Nanobody design against a bacterial SRPBCC family protein

Target, a bacterial SRPBCC family protein: MLVTVTTELPCTVELAGDVVRSSRLLVHVYWPLLVFRPVDPPELPVTWRVEDYLVTMRLLGLVPLGRQTISISFPTTTPDRLLLRDNGSGQLLRRWDHLITIEPGSRPGRTRYTDRIDVEAGRFTVVAWAFAHMLYRWRQRRWRHLAARDFAPISAPRRDGPTGTGTSPTGRT

Starting nanobody (VHH), numbered sequentially along the chain: EVQLVESGGGLVQAGGSLRLSCVASGITSDFFFMAWYRQPPGNERDWVATILGKSTFYADSVKGRFTVSRDNAKNTLYLQMNSLEPEDTATYYCWDENSKIWGQGTLVTVSS

The predicted pose of the binder on its target:
Amino acid sequence: MLVTVTTELPCTVELAGDVVRSSRLLVHVYWPLLVFRPVDPPELPVTWRVEDYLVTMRLLGLVPLGRQTISISFPTTTPDRLLLRDNGSGQLLRRWDHLITIEPGSRPGRTRYTDRIDVEAGRFTVVAWAFAHMLYRWRQRRWRHLAARDFAPISAPRRDGPTGTGTSPTGRT
Amino acid sequence: EVQLVESGGGLVQAGGSLRLSCVASGITSDFFFMAWYRQPPGNERDWVATILGKSTFYADSVKGRFTVSRDNAKNTLYLQMNSLEPEDTATYYCWDENSKIWGQGTLVTVSS
């Protein structure tokens, strides 16, 4: 079953295309509905590569949803249209094929952002489809919130990343 | 293995300008997500600026005065520092987020 949700972001296509490659973005926009923990590799890459990533997921950080594979690819991109695909699969979902499309919005400095998800879960497919509608509308709300703030929550290095002491741009005072 | 080498630090008077360079080398070198940090004397390292792809981000204290850029052909990250103030005195470090590697740092001293 197919879900397609579209929104407009208050940012440039270039900025949206750069930040979508960040794993920090993925973790941020699903929170708190889905919480991810890496399994293999033991840490998520900072920047997505064309690879498979094994994670566990929790609904609202509480209900375990089992293991999920994040399978990243970058389909053919034109100068004015960027595609990112997560062809996911897992223990509960036979197919969770997610395509992100990033393209020019209604005017300069605006971006048209589309999530397309093809969901199959056997006899639970309708439930998974209904959940995907709610989830990706929430995810797009969080995308709009980040874009309105120039992605500040994800653009500074985290304090637990660098060797030695680091502070976020909001860390002191 | 990844190596980062900063250069361009020195003594400059307040109101002056300085350009720092960070030359990156190594096998695992996409260098898509890099940053500048600084460590003032006797203090902790503070975030200065980030480059993510072509997009740039700045700490509020340096916004409008500092510019980060990258030359992909030379694998070099730059920090252009204008309108320098004594509070900008620090050792400046280059950081690669993917490899989790620091450079050795370059000292910048701004005199009044």

All structures here are computer models, and every effect on binding is predicted from them rather than measured.

Mutant 1. D30Y and G53D are made in the starting nanobody, the first baseline. D30 in CDR1 has no regular contact with the target, and G53 in CDR2 just grazes target D18. The pair is predicted to leave the nanobody a much weaker binder, and the baseline stays. The mutant cannot be placed reliably on the target. An aspartate beside target D18 may be repelled, but the two mutations cannot be judged separately.

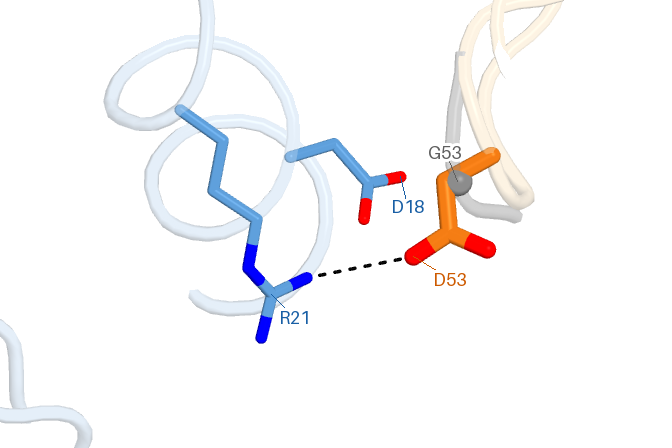
G53D near target D18 and R21, with the old side chain in gray, the new one in orange and target residues in blue. Only one of the repeated predictions is pictured each time, with dashes for its possible hydrogen bonds; only those that persist from model to model count as bonds in the text.

Mutant 2. L52I changes a CDR2 leucine that rests against D18 and V19 on a target helix. The binding prediction is improved relative to the baseline, and L52I is carried forward. I52 touches only target D18, and the nanobody shifts: its F57 reaches target D150, its Y37 leaves target P157, and its K100 approaches the like-charged target R24. The β-branched side chain may seat CDR2 better, though these mixed changes do not clearly explain the gain.

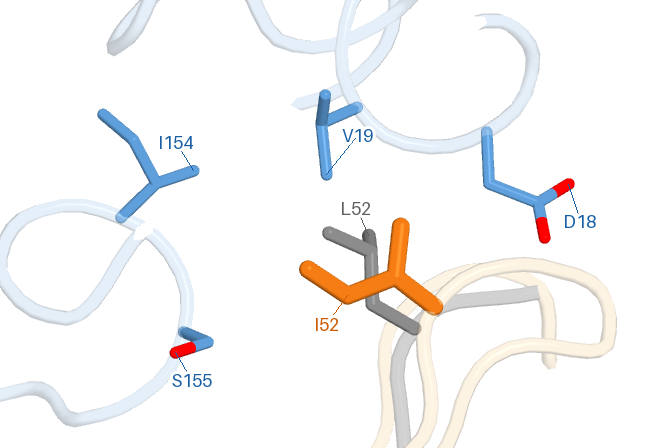
L52I with target D18, V19, I154 and S155.

Mutant 3. F32M, T50S and S55N alter three contact residues. F32 in CDR1 lies against target D18, R21 and T47. In CDR2, T50 hydrogen-bonds to the backbone of target S155, and S55 bonds to target D18 through both backbone and side chain. Taken together, the mutations appear to strongly disfavor predicted binding and are dropped. No dependable binding mode emerges. Losing an aromatic ring or disturbing either hydrogen-bonding site could be responsible.

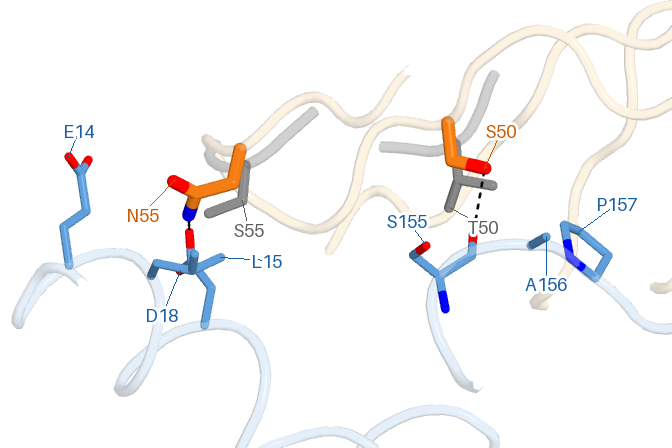
S55N and T50S with target E14, L15, D18 and S155 to P157.

Mutant 4. W95I and N98Y are both in CDR3. W95 has no lasting target contact in this baseline, while N98 hydrogen-bonds to the backbone and side chain of T47 in a target loop. The mutant's predicted affinity decreases sharply, and neither mutation is kept. Its position on the target is uncertain. Tyrosine probably cannot reproduce the bonds of the compact asparagine, although removing the tryptophan may also matter.

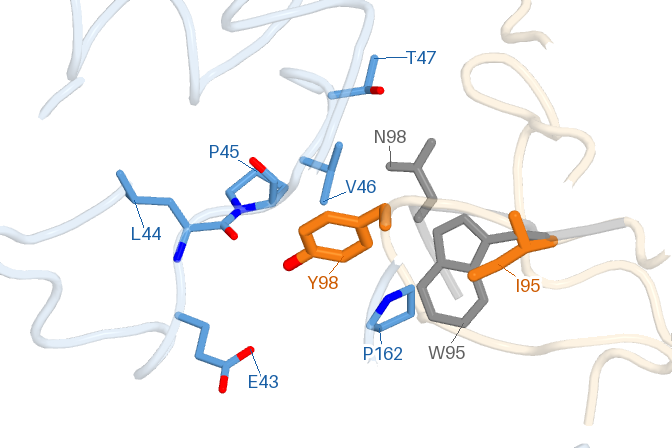
N98Y and W95I laid onto the baseline's pose, with target E43 to T47 and P162.

Mutant 5. F32Y and I52Y replace two residues that touch target D18, with F32 also meeting target R21 and T47. The thing to know about this pair is that it greatly weakens the modelled interaction, so the baseline stands. Y52 contacts target D18, V19 and S22 and hydrogen-bonds to the S22 backbone, but the nanobody moves and Y32 has no stable partner. The larger residue at 52 may lever CDR1 away, or the added hydroxyl at 32 may fit poorly.

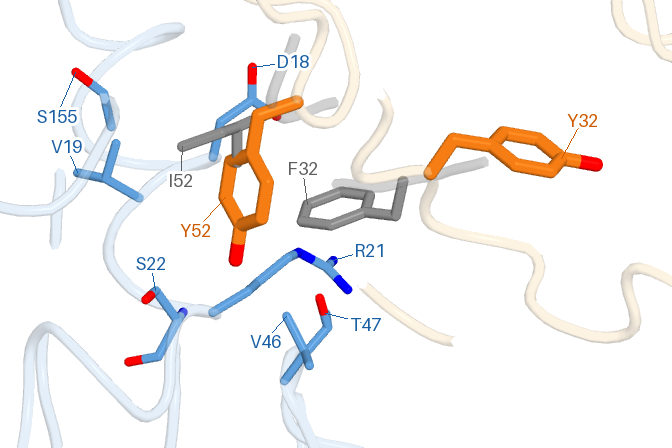
I52Y and F32Y with target D18, V19, R21, S22 and T47.

Mutant 6. F57W and W95Y each exchange one aromatic residue for another. F57 in CDR2 sits against target L15, D150 and S155, while W95 has no consistent contact. Against the target, the pair is predicted to make for a better binder, and this becomes the baseline. W57 touches target L15, V19 and S155 and hydrogen-bonds to S155 and the D150 backbone. As the nanobody shifts, its W47 gains target P157 and its E97 loses target V46. Y95 stays unengaged, so the larger ring and added hydrogen bonding at 57 are the likelier cause, though F57W is not tested alone.

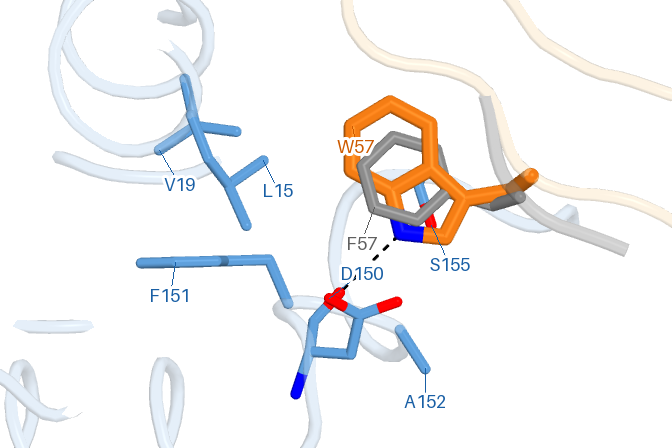
F57W with target L15, V19, D150 and S155.

Mutant 7. F33L changes a CDR1 residue that lies against target R24 and V46, and A59V changes a CDR2 residue with no regular target contact. Together they leave the nanobody a weaker predicted binder and are not retained. The pose moves, L33 keeps only target V46, and V59 finds no partner. The loss plausibly comes from removing the flat ring, which suits an arginine neighbor better than leucine does.

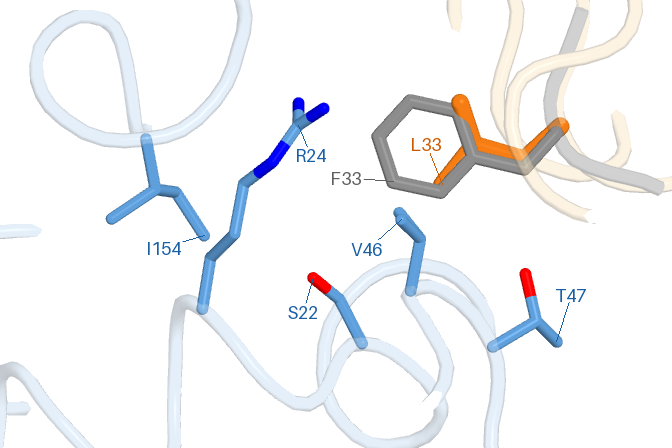
F33L with target S22, R24, V46, T47 and I154.

Mutant 8. F32W, T50Y and N98G span all three CDRs. F32 touches target D18, R21 and T47, T50 bonds to the target S155 backbone, and N98 bonds to target T47. The binding prediction is much weakened relative to the baseline, which stays. Y50 trades the backbone bond for one to target R24, G98 only brushes target V46, W32 has no steady contact, and I52 leaves target D18. The bulky tyrosine may displace the nanobody while glycine removes a polar anchor.

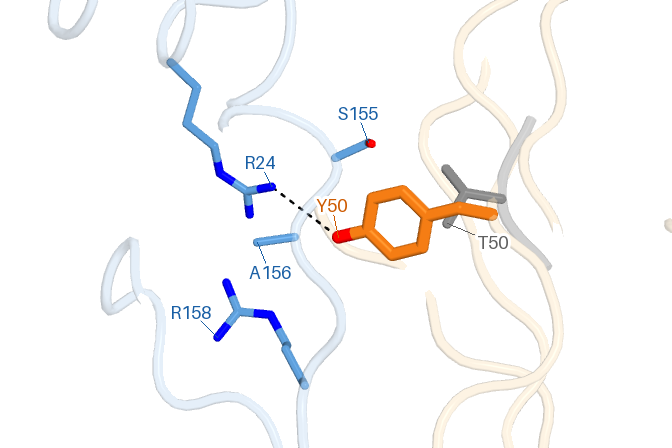
T50Y with target R24, S155, A156 and R158.

Mutant 9. F32W is now combined with Y95W and S99N. F32 meets target D18, R21 and T47, whereas Y95 and S99 in CDR3 have no persistent contacts. Taken as a set, the mutations appear to favor predicted binding, and all three enter the baseline. W32 keeps the phenylalanine's partners, the restored W95 lies against target P162 and G164, and N99 remains unengaged. The pose adjusts, bringing binder Y37 to target G161 and binder E97 back to target V46. Broader rings at 32 and 95 may cover the target better, but no single mutation can be credited.

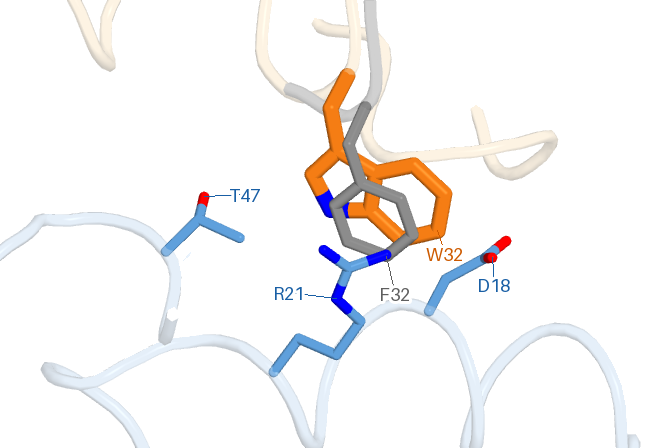
F32W with target D18, R21 and T47.

Mutant 10. S55R replaces the small CDR2 serine whose backbone and hydroxyl both bond to target D18. The mutant's computed affinity falls steeply, and serine is retained. No trustworthy pose is found. Although arginine complements the aspartate's charge, the site seems to need a short hydrogen bond donor that fits close to the helix.

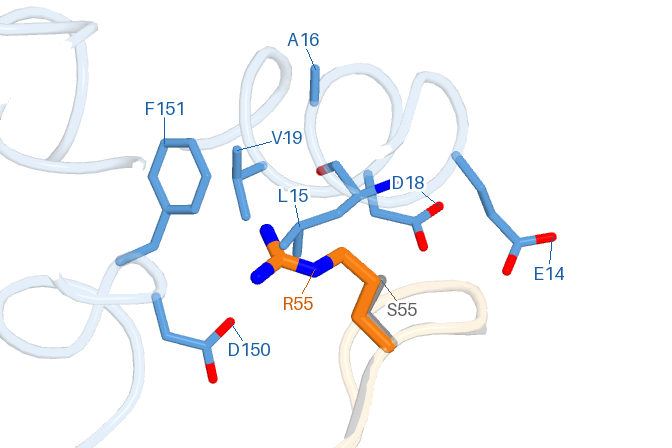
S55R laid onto the baseline's pose, with target E14, L15, D18, V19 and D150.

Mutant 11. E97I changes a CDR3 glutamate that forms a salt bridge with target R24 and touches target V46. The main point about E97I is that it is expected to weaken the interaction severely, so it is dropped. I97 keeps target V46 but loses R24. In the shifted pose, binder N98 bonds to the target V46 backbone and binder K100 pairs with target E43. These additions apparently cannot replace the salt bridge to R24.

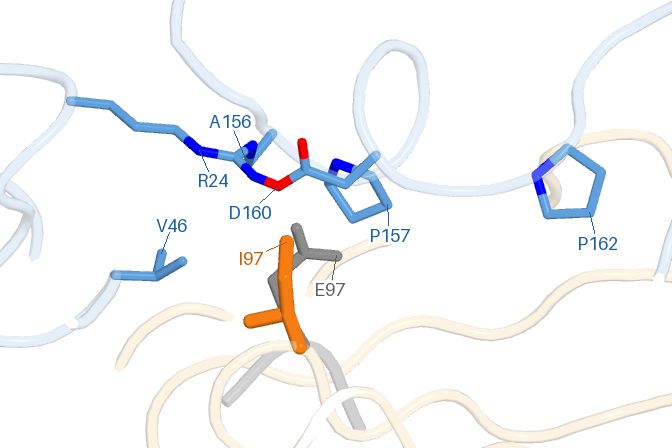
E97I with target R24, V46, P157 and P162.

Mutant 12. G53R and S55H enlarge two CDR2 residues at target D18, which G53 grazes and S55 hydrogen-bonds. Against the target, they make for a far worse predicted binder, and the baseline is unchanged. R53 forms a salt bridge with target D18 but sits near the positive target R21. H55 bonds to target D18, and binder K54 pairs with target E14. However, D18 loses its contacts with binder W32, I52 and the K54 backbone. The larger side chains probably spoil a close fit that matters more than the new charge pairs.

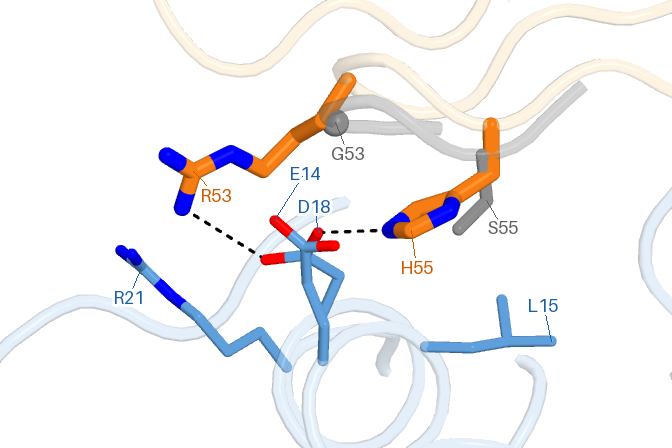
S55H and G53R with target E14, L15, D18 and R21.

Mutant 13. E97P and K100L remove two CDR3 charges near target R24, the glutamate that pairs with it and the lysine that shares its charge. They are predicted to leave the nanobody a much weaker binder and are discarded. P97 touches only target V46, L100 skims target P162, and a shift lets binder D30 pair with target R21. As with E97I, the lost salt bridge is the likely cost, and proline may also distort the loop.

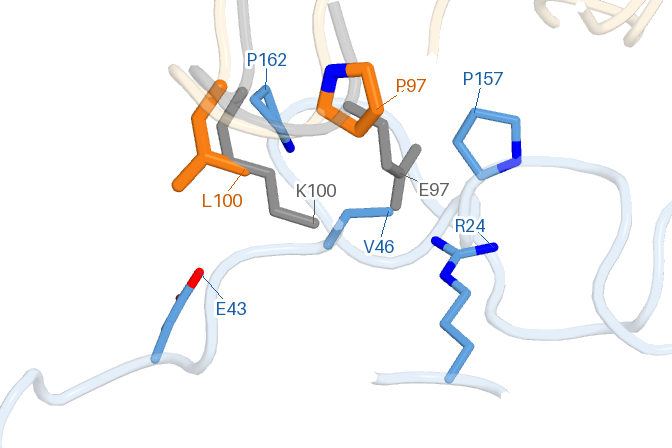
E97P and K100L with target R24, E43, V46, P157 and P162.

Mutant 14. W32E puts an acid in place of the CDR1 ring that covers target D18, R21 and T47. Predicted binding is greatly weakened relative to the baseline, so tryptophan stays. E32 makes no sustained contact, even with the oppositely charged target R21. This patch seems to need a broad surface against it, and target D18 may repel the glutamate.

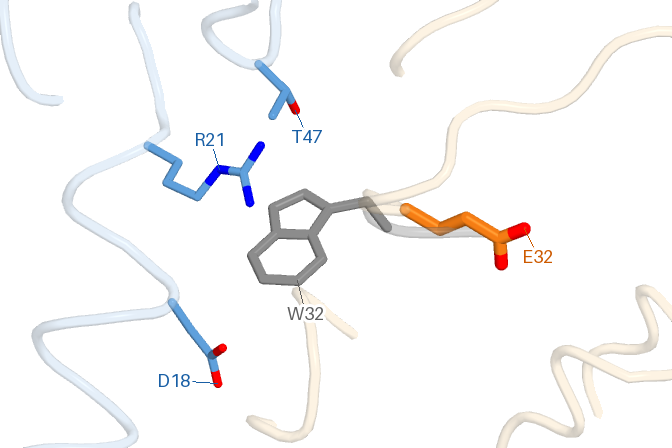
W32E with target D18, R21 and T47.

Mutant 15. I52E, K54N and S55N all lie in CDR2. I52 rests on target D18, K54 touches target E14 and bonds to D18 through its backbone, and S55 also bonds to D18. Taken together, they appear to heavily disfavor predicted binding, and none is kept. The modelled placement is too uncertain to show new contacts. An acid beside target D18 and the loss of the serine are both plausible causes.

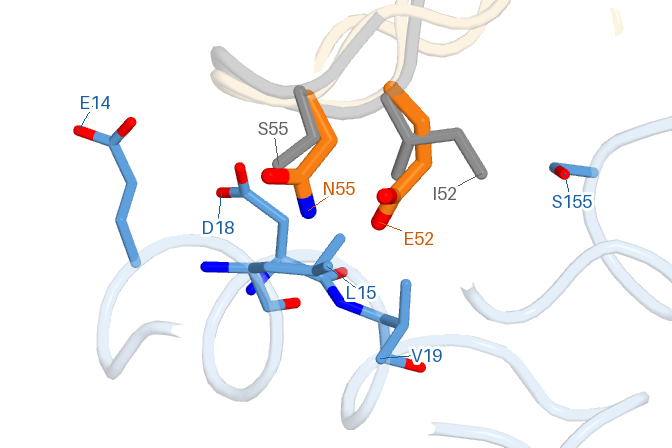
I52E and S55N laid onto the baseline's pose, with target E14, L15, D18, V19 and S155.

The best design is mutant 9, which is predicted to bind far better than the starting nanobody. It carries F32W, L52I, F57W and S99N, with position 95 back at its original tryptophan.

Final sequence: EVQLVESGGGLVQAGGSLRLSCVASGITSDFWFMAWYRQPPGNERDWVATIIGKSTWYADSVKGRFTVSRDNAKNTLYLQMNSLEPEDTATYYCWDENNKIWGQGTLVTVSS

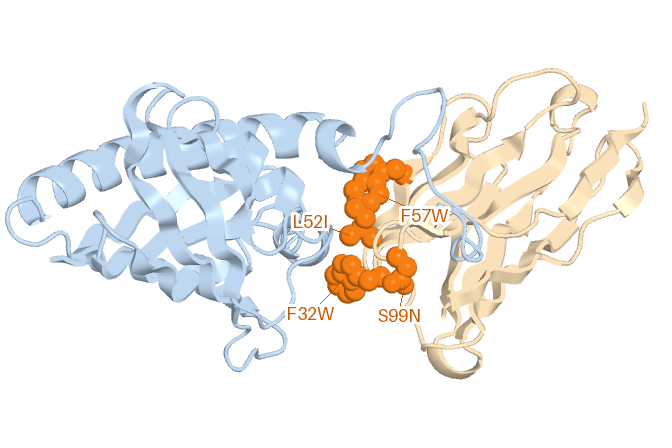
The final complex, with the target in pale blue, the binder in pale orange and side chains that differ from the start as orange spheres.

The predictions favor a binder that fits closely around target D18, using isoleucine at 52, glycine at 53, the backbone of K54 and serine at 55. They also favor glutamate at 97 to pair with target R24. Binder T50 and N98 supply hydrogen bonds to target S155 and T47 and seem worth keeping, although they are only changed in combinations.

Aromatic residues carry much of the remaining modelled interface. The favored binder has tryptophan at 32 over target D18, R21 and T47, phenylalanine at 33 against target V46, and tryptophan at 57 among target L15, V19, D150 and S155. Its W95 and framework residues Y37, W47 and W102 line the target loop from A156 to G164.

The predictions argue against acids near target D18, bulky residues at binder positions 50, 53 and 55, a tyrosine at 52, loss of the rings at 32 and 33, and removal of the charge at 97. Single mutations support this advice at 32, 55 and 97, while the rest is inferred from combinations. New salt bridges or hydrogen bonds are not favored when they come at the expense of the existing fit around target D18 and R24.